# Side-chain edits to a minibinder against CheY

The site on CheY, a response regulator from Cyanophyceae, poses a problem of mixed chemistry. Aromatic and aliphatic side chains lie among acidic and basic ones, spread over helices, loops and strands. Covering such a surface removes water from oily and polar groups alike, so a binder has to match its shape while accommodating the charges and hydrogen-bonding groups it buries. The binder here is a helical miniprotein of 89 residues.

Target sequence: MANILVVDDSSLYLELARQALVDHGHQVELANNGQEALQSVANKKPDLILLDIVMPEMNGYDVLRSLKKSAENATIPVILCSTKGEDFDKYWGLKQGANAYLTKPYEPTELLLLVQEQLTAARNS

Starting design: GPNDTPAVRAAKKRIFALFKEIKPYLAKIAKLVKKSPAGAQRTFDQAGDAITELHELWDRAAPSELADIAPKIRKVLKRIMELEAKIDQ

Backbone model:
């Protein structure tokens, strides 16, 4: 249905997200760091990116900034993930150009709902 | 605290430096929001890098690492949100 890139340095969250998304009919690519994520986008533009914020070296905000520098990649919907989900955390993520924010720990159904919302919004834009 | 790692001590020191950098921008924004919303927006944008760094330090830390200063951090973050909302009014 859609090609989704999941970026997280936690193998647990990579597999949780992959399983939920594949079970819902999506194709999934995985990246366990920011550099690998940018290489994956360059190789094949995804329809959506699920992007963890806290990663060593190149964090999720670094990846998001790099995506926004390219007109082609700037339109890819991005869902940020973080263990911090207070009002400012969500506000700042969206202000920096993310389309949605997912707080860990999350249920697979919450992930699937946000993904569907962002894919629908991207089709209608 | 006295058991902070060197990395946590450095992060706290940087956070307080960022407070000193950010707070004058917030004061200027507060003075401008009604009479010059465009000027308030430009001032907010000038603070953007410092605000982003503050949030990255906040977000990167484990919950216990910044617990003693978390109320101060939240107060600054809340004020940022409040002022940005006023610019948009």
């Amino acid at each position: 249905m859609a090609n989704i890139l999941v970026v997280d340095d936690s193998s647990l969250y990579l597999e949780l997200a992959r399983q939920a998304l594949v079970d819902h009919g999506h194709q999934v690519e995985l990246a366990n760091n920011g550099q690998e994520a940018l290489q994956s986008v360059a190789n094949k533009k995804p329809d959506l990116i699920l992007l963890d914020i806290v990663m060593p070296e190149m964090n999720g905000y670094d990846v998001l900034r790099s995506l926004k520098k390219s007109a082609e990649n700037a339109t890819i919907p991005v869902i940020l993930c973080s263990t911090k989900g207070e009002d400012f955390d969500k506000y700042w993520g969206l202000k920096q150009g993310a389309n949605a924010y997912l707080t860990k720990p999350y249920e697979p159904t919450e992930l699937l709902l946000l993904v569907q919302e962002q894919l629908t919004a991207a089709r209608n834009s | 605290g006295p058991n902070d790692t060197p990395a946590v001590r450095a992060a706290k020191k940087r956070i307080f430096a960022l407070f000193k950098e950010i707070k004058p921008y917030l004061a200027k924004i507060a003075k401008l929001v009604k009479k010059s919303p465009a000027g308030a927006q430009r001032t907010f944008d000038q603070a953007g890098d410092a605000i982003t760094e503050l949030h990255e330090l906040w977000d990167r830390a484990a919950p216990s690492e910044l617990a003693d200063i978390a109320p101060k951090i939240r107060k600054v973050l809340k004020r940022i949100m409040e002022l940005e909302a006023k610019i948009d009014q």

Every structure and outcome here is a computed prediction, and none has been measured. Each variant is made from the running best and compared with it.

## 1. W58L

W58L, in the binder's second helix, ranks worse than the starting design. The edit replaces a large indole, which can donate a hydrogen bond, with a smaller aliphatic group. Neither design is placed reliably on the target, so the difference cannot be traced to a contact. The start remains the running best.

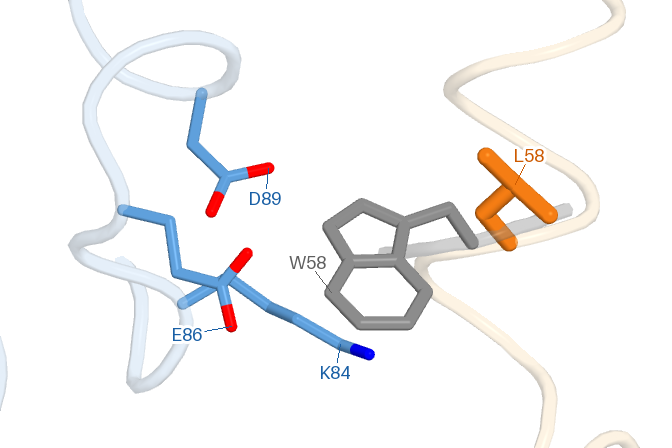
W58L, with the old side chain in gray, the new one in orange and target residues K84, E86 and D89 in blue. Only one of the repeated predictions is pictured each time, with dashes for its possible hydrogen bonds; only those that persist from model to model count as bonds in the text.

## 2. H55N

Computed binding goes down with H55N, one turn earlier on the same helix. Asparagine can still donate and accept hydrogen bonds, but it lacks the ring and reach of histidine. The binder's placement is again too uncertain, before and after, to show whether either property is responsible. H55 stays.

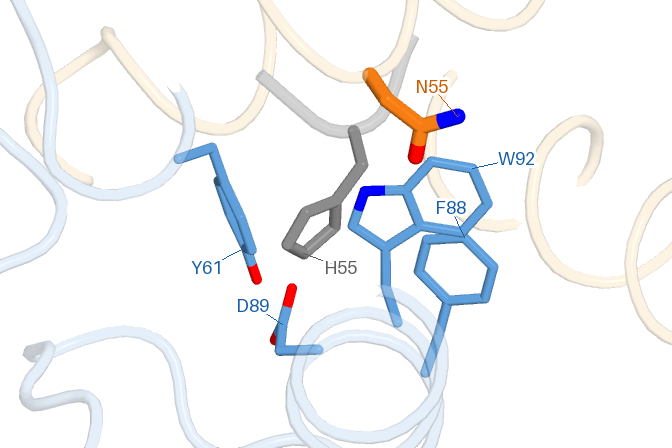
H55N beside target residues Y61, F88, D89 and W92.

## 3. L77F

With L77F in the third helix, predicted affinity increases sharply. The complex now has a well-defined arrangement, in which the new phenylalanine rests against target F88. A broad aromatic face plausibly suits that ring better than leucine does and helps settle the binder in one orientation, although there are no reliable leucine contacts for comparison. L77F is carried forward.

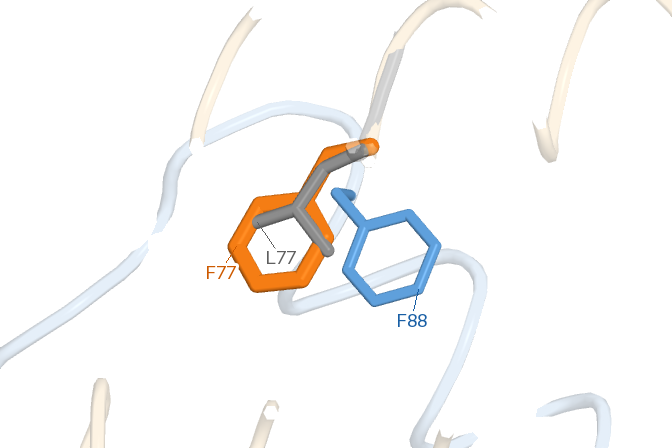
L77F next to target F88.

## 4. A17K

A17K, in the first helix, leaves the ranking essentially unchanged. Neither alanine nor lysine makes a consistent contact with the target, so the added charge has no evident partner there. Elsewhere, binder I51 loses touch with target F88 at no apparent net cost. The running best keeps A17.

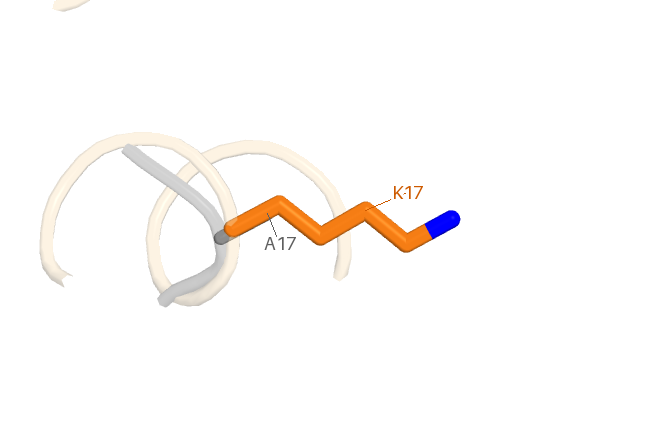
A17K, with no target residue near enough to be drawn.

## 5. E56M

E56M, in the second helix, is computed to be favorable. The glutamate sits close to target D62, bringing negative charges together. Methionine removes that pairing and lies against target I53, V54, N59 and Y61, where a flexible, nonpolar chain can follow an uneven surface. Relief of repulsion and new packing may both contribute, and this edit cannot separate them. E56M joins L77F in the running best.

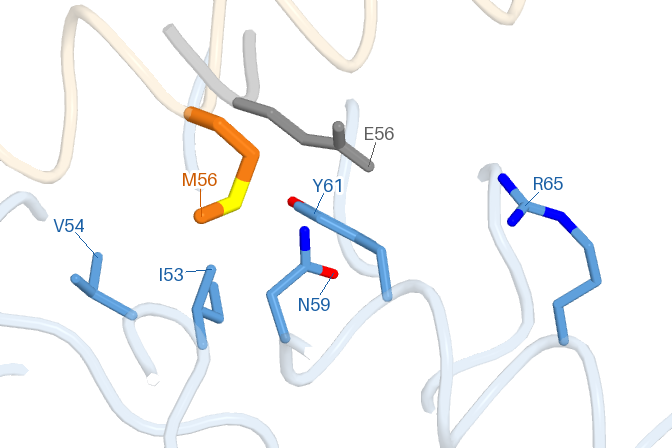
E56M among target residues I53, V54, N59, Y61 and R65.

## 6. H55M

The H55M variant is predicted to bind far more weakly. From the second helix, histidine hydrogen-bonds to target Y61 and D89 while nestling among those residues and target F88 and W92. Methionine still touches F88, D89 and W92, but it gives up the hydrogen bonds and all contact with Y61. Nearby, binder D59 also loses its contacts with target V54, S82 and K84.

Nonpolar bulk appears to be a poor substitute here. Since asparagine also ranks worse, albeit in an uncertain complex, the likely requirement is polar atoms held in the particular geometry of the histidine ring. H55 is retained.

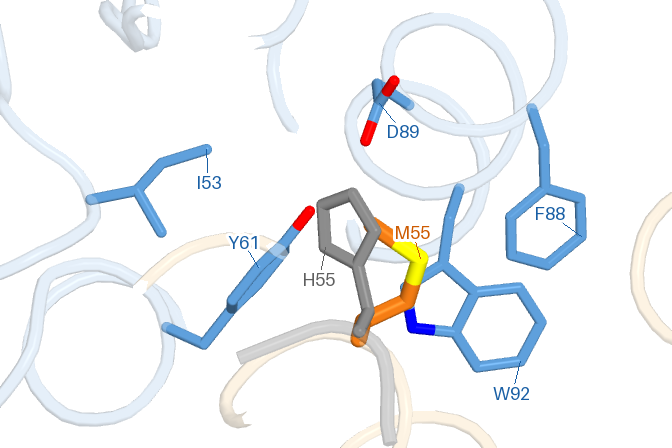
H55M with target residues I53, Y61, F88, D89 and W92.

## 7. R60F

Predicted affinity decreases with R60F, at the end of the second helix. Arginine and phenylalanine both lean on target V54, so the ring gains no new partner. Binder D59 also ceases to sit close to the like charge of target D89, which should, if anything, help. The contacts do not explain the decline, and R60 stays.

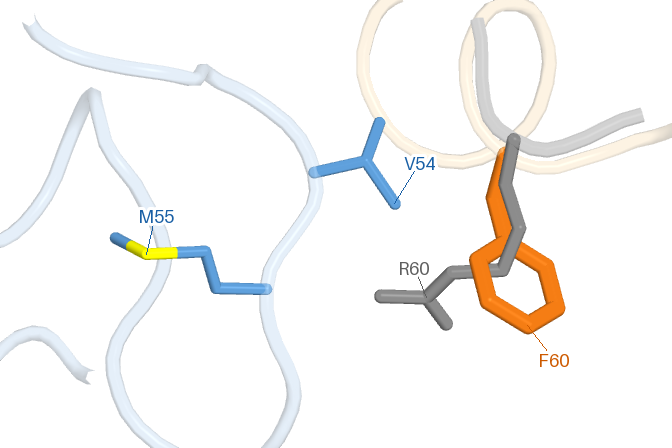
R60F near target V54 and M55.

## 8. I51L

I51L, in the second helix, ranks far worse. Isoleucine touches both F88 and W92 of the target, whereas leucine touches only W92. The side chains are isomers that branch at different carbons, so leucine's shape may fit poorly beside these rings. The missing F88 contact is unlikely to be the whole reason, because it also disappears in the A17K variant without a penalty. The edit is dropped.

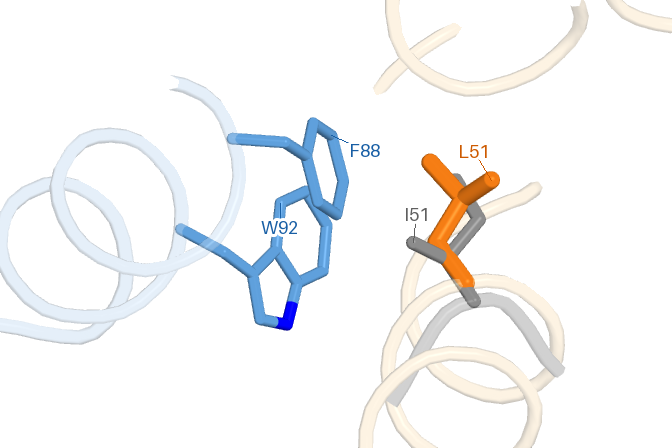
I51L beside target F88 and W92.

## 9. R74K

R74K, in the third helix, is computed to be unfavorable. Arginine forms a salt bridge with target E86, a loop residue that lysine only grazes. Both are positively charged, so the difference probably lies in arginine's longer reach and its flat guanidinium group, which pairs well with a carboxylate. The running best keeps R74.

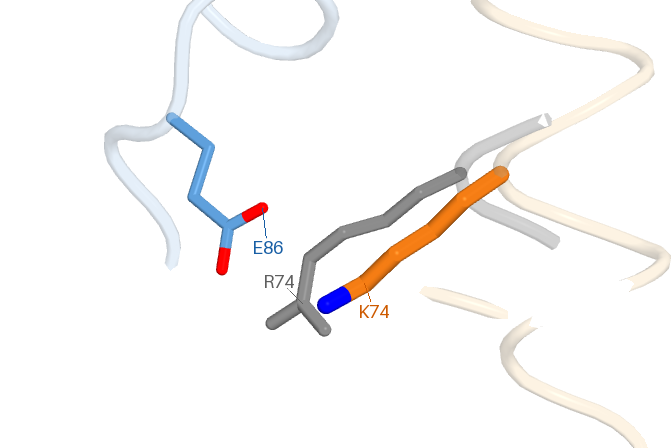
R74K and target E86.

## 10. D59Y

Computed binding goes down steeply with D59Y, late in the second helix. Aspartate touches target V54 and K84, hydrogen-bonds to target S82 and makes a backbone hydrogen bond with K84, but it also lies near the negative charge of target D89. Tyrosine removes that repulsion, contacts target I53, V54, K84 and D89, and hydrogen-bonds to target Y101.

Against those gains, the aspartate's hydrogen bonds are gone, and binder W58 and A61 both lose their backbone hydrogen bonds to target K84. The large ring may be wedging this stretch of the binder away from the target loop. The edit is not kept.

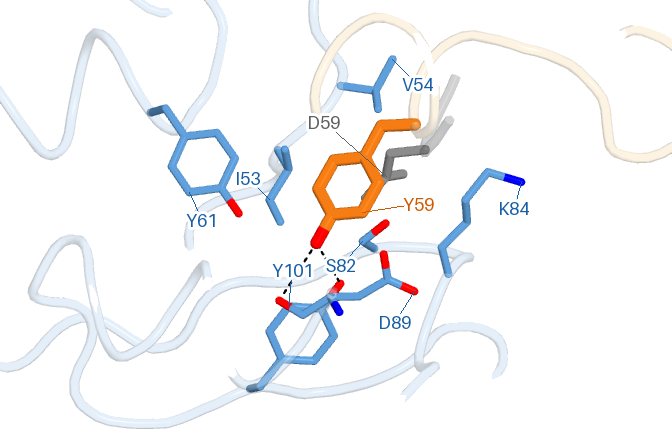
D59Y among target residues I53, V54, Y61, S82, K84, D89 and Y101.

## 11. D59L

The D59L variant is predicted to bind far more tightly. Leucine gives up the aspartate's hydrogen bonds and its contact with target V54, and settles against target I53 and K84. It places no charge near target D89, and the backbone hydrogen bonds from binder W58 and A61 to target K84 survive.

Tyrosine removes the same charge, so neutrality alone is not enough. Together the variants suggest that this position suits an uncharged side chain small enough to fit without disturbing the neighboring backbone. D59L is carried forward with L77F and E56M.

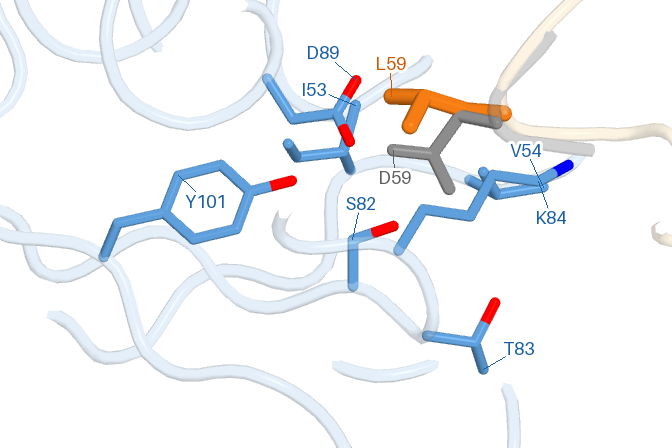
D59L among target residues I53, V54, S82, T83, K84, D89 and Y101.

## 12. M81I

M81I, in the third helix, ranks about level with the running best. Methionine lies across target D87, F88 and Y91, while the shorter isoleucine reaches only the aromatic pair. The contact with D87 therefore seems to add little as long as the rings stay covered. M81 remains.

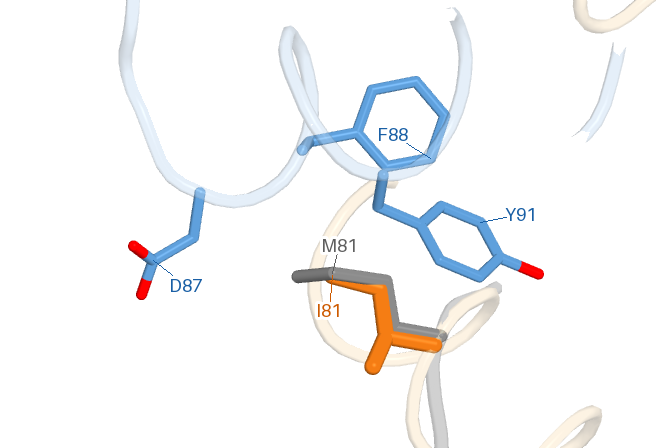
M81I with target residues D87, F88 and Y91.

## 13. I51N

Predicted affinity holds steady with I51N. In the current running best, this second-helix isoleucine touches only target W92, and asparagine does the same. Its polar amide is tolerated, in contrast to the large penalty for leucine. The backgrounds differ, however: D59L is now present, and I51 has no contact with target F88 to lose. The position may have become less demanding, or leucine may be a particular misfit. I51 is kept.

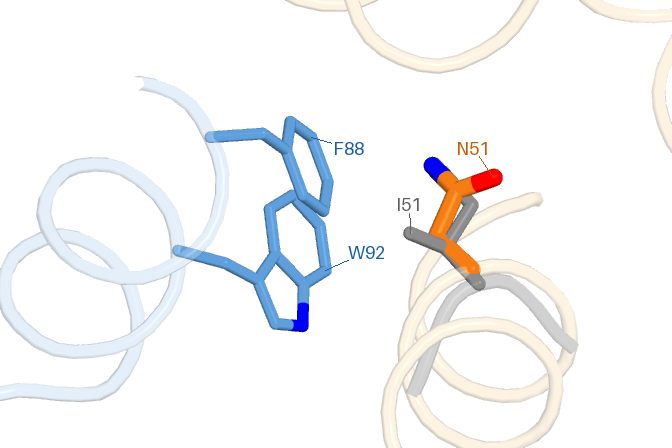
I51N beside target F88 and W92.

## 14. M81L

M81L makes no appreciable difference to computed binding. Leucine meets target D87, F88 and Y91, just as methionine does. One turn along the third helix, binder E84 gives up its packing and salt bridge with target K95 and gains a hydrogen bond to target Y91. Those changes may offset each other, or both may matter little. The running best is unchanged.

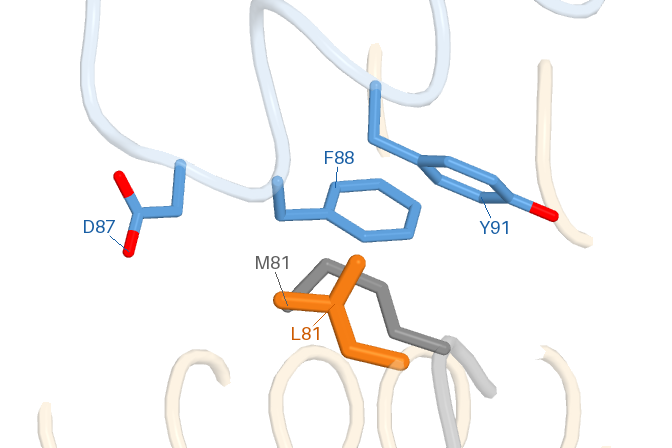
M81L with target residues D87, F88 and Y91.

## 15. P63W

The ranking stays about the same with P63W, at the start of the third helix. Proline only brushes target K84, whereas tryptophan lies against both K84 and E86 of the target. These flexible, charged loop residues probably offer an indole little in the way of a nonpolar pocket, so the extra contact brings no predicted gain. P63 stays.

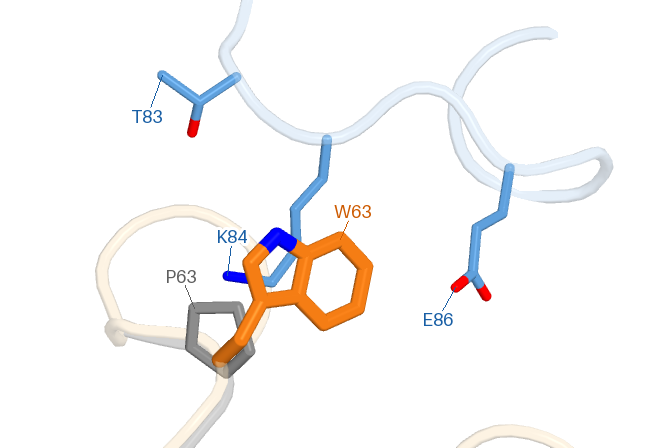
P63W near target residues T83, K84 and E86.

## 16. F77Y

F77Y, in the third helix, is computed to be neutral. Tyrosine meets target F88 as phenylalanine does, and its hydroxyl finds no hydrogen-bonding partner on the target. Given the large step from leucine to phenylalanine, the aromatic ring appears to be the useful feature. F77 is retained.

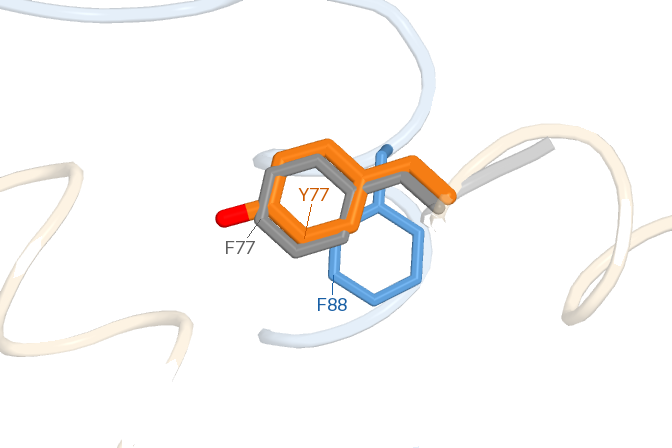
F77Y next to target F88.

## The resulting design

The best design overall is E56M/D59L/L77F. It ranks far better than the start, and its interface is predicted with confidence.

Final sequence: GPNDTPAVRAAKKRIFALFKEIKPYLAKIAKLVKKSPAGAQRTFDQAGDAITELHMLWLRAAPSELADIAPKIRKVFKRIMELEAKIDQ

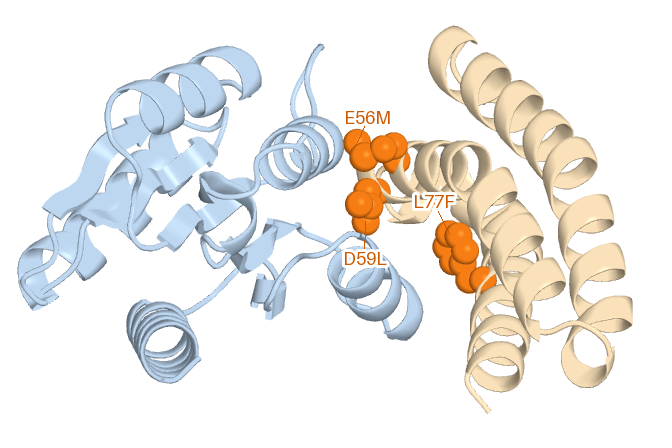
The whole final complex, with the target in pale blue, the binder in pale orange and the side chains of E56M/D59L/L77F as orange spheres.

## What this target wants from a binder

The predictions favor a binder whose second and third helices cover the target's aromatic residues. Target F88 is best met by an aromatic ring at binder position 77, either phenylalanine or tyrosine. Binder I80 and a medium-sized nonpolar residue at 81 lie against the same ring, with methionine, isoleucine and leucine ranking alike at 81. Binder F44, I51 and T52 surround target W92, though of these only position 51 is varied. Beside target I53, the predictions prefer methionine at binder position 56 and leucine at 59 to acidic residues.

The favored polar contacts are specific ones: histidine at binder position 55, linking target Y61 and D89, and arginine at 74, paired with target E86. Binder W58 and R60 also rank above their replacements, and the backbone hydrogen bonds to target K84 appear worth preserving.

The predictions disfavor negative charge near target D62 and D89, a ring as bulky as tyrosine at binder position 59, and the seemingly conservative edits R74K and, in the background tested, I51L. Lysine at binder position 17 and tryptophan at 63 are tolerated but add nothing to computed binding.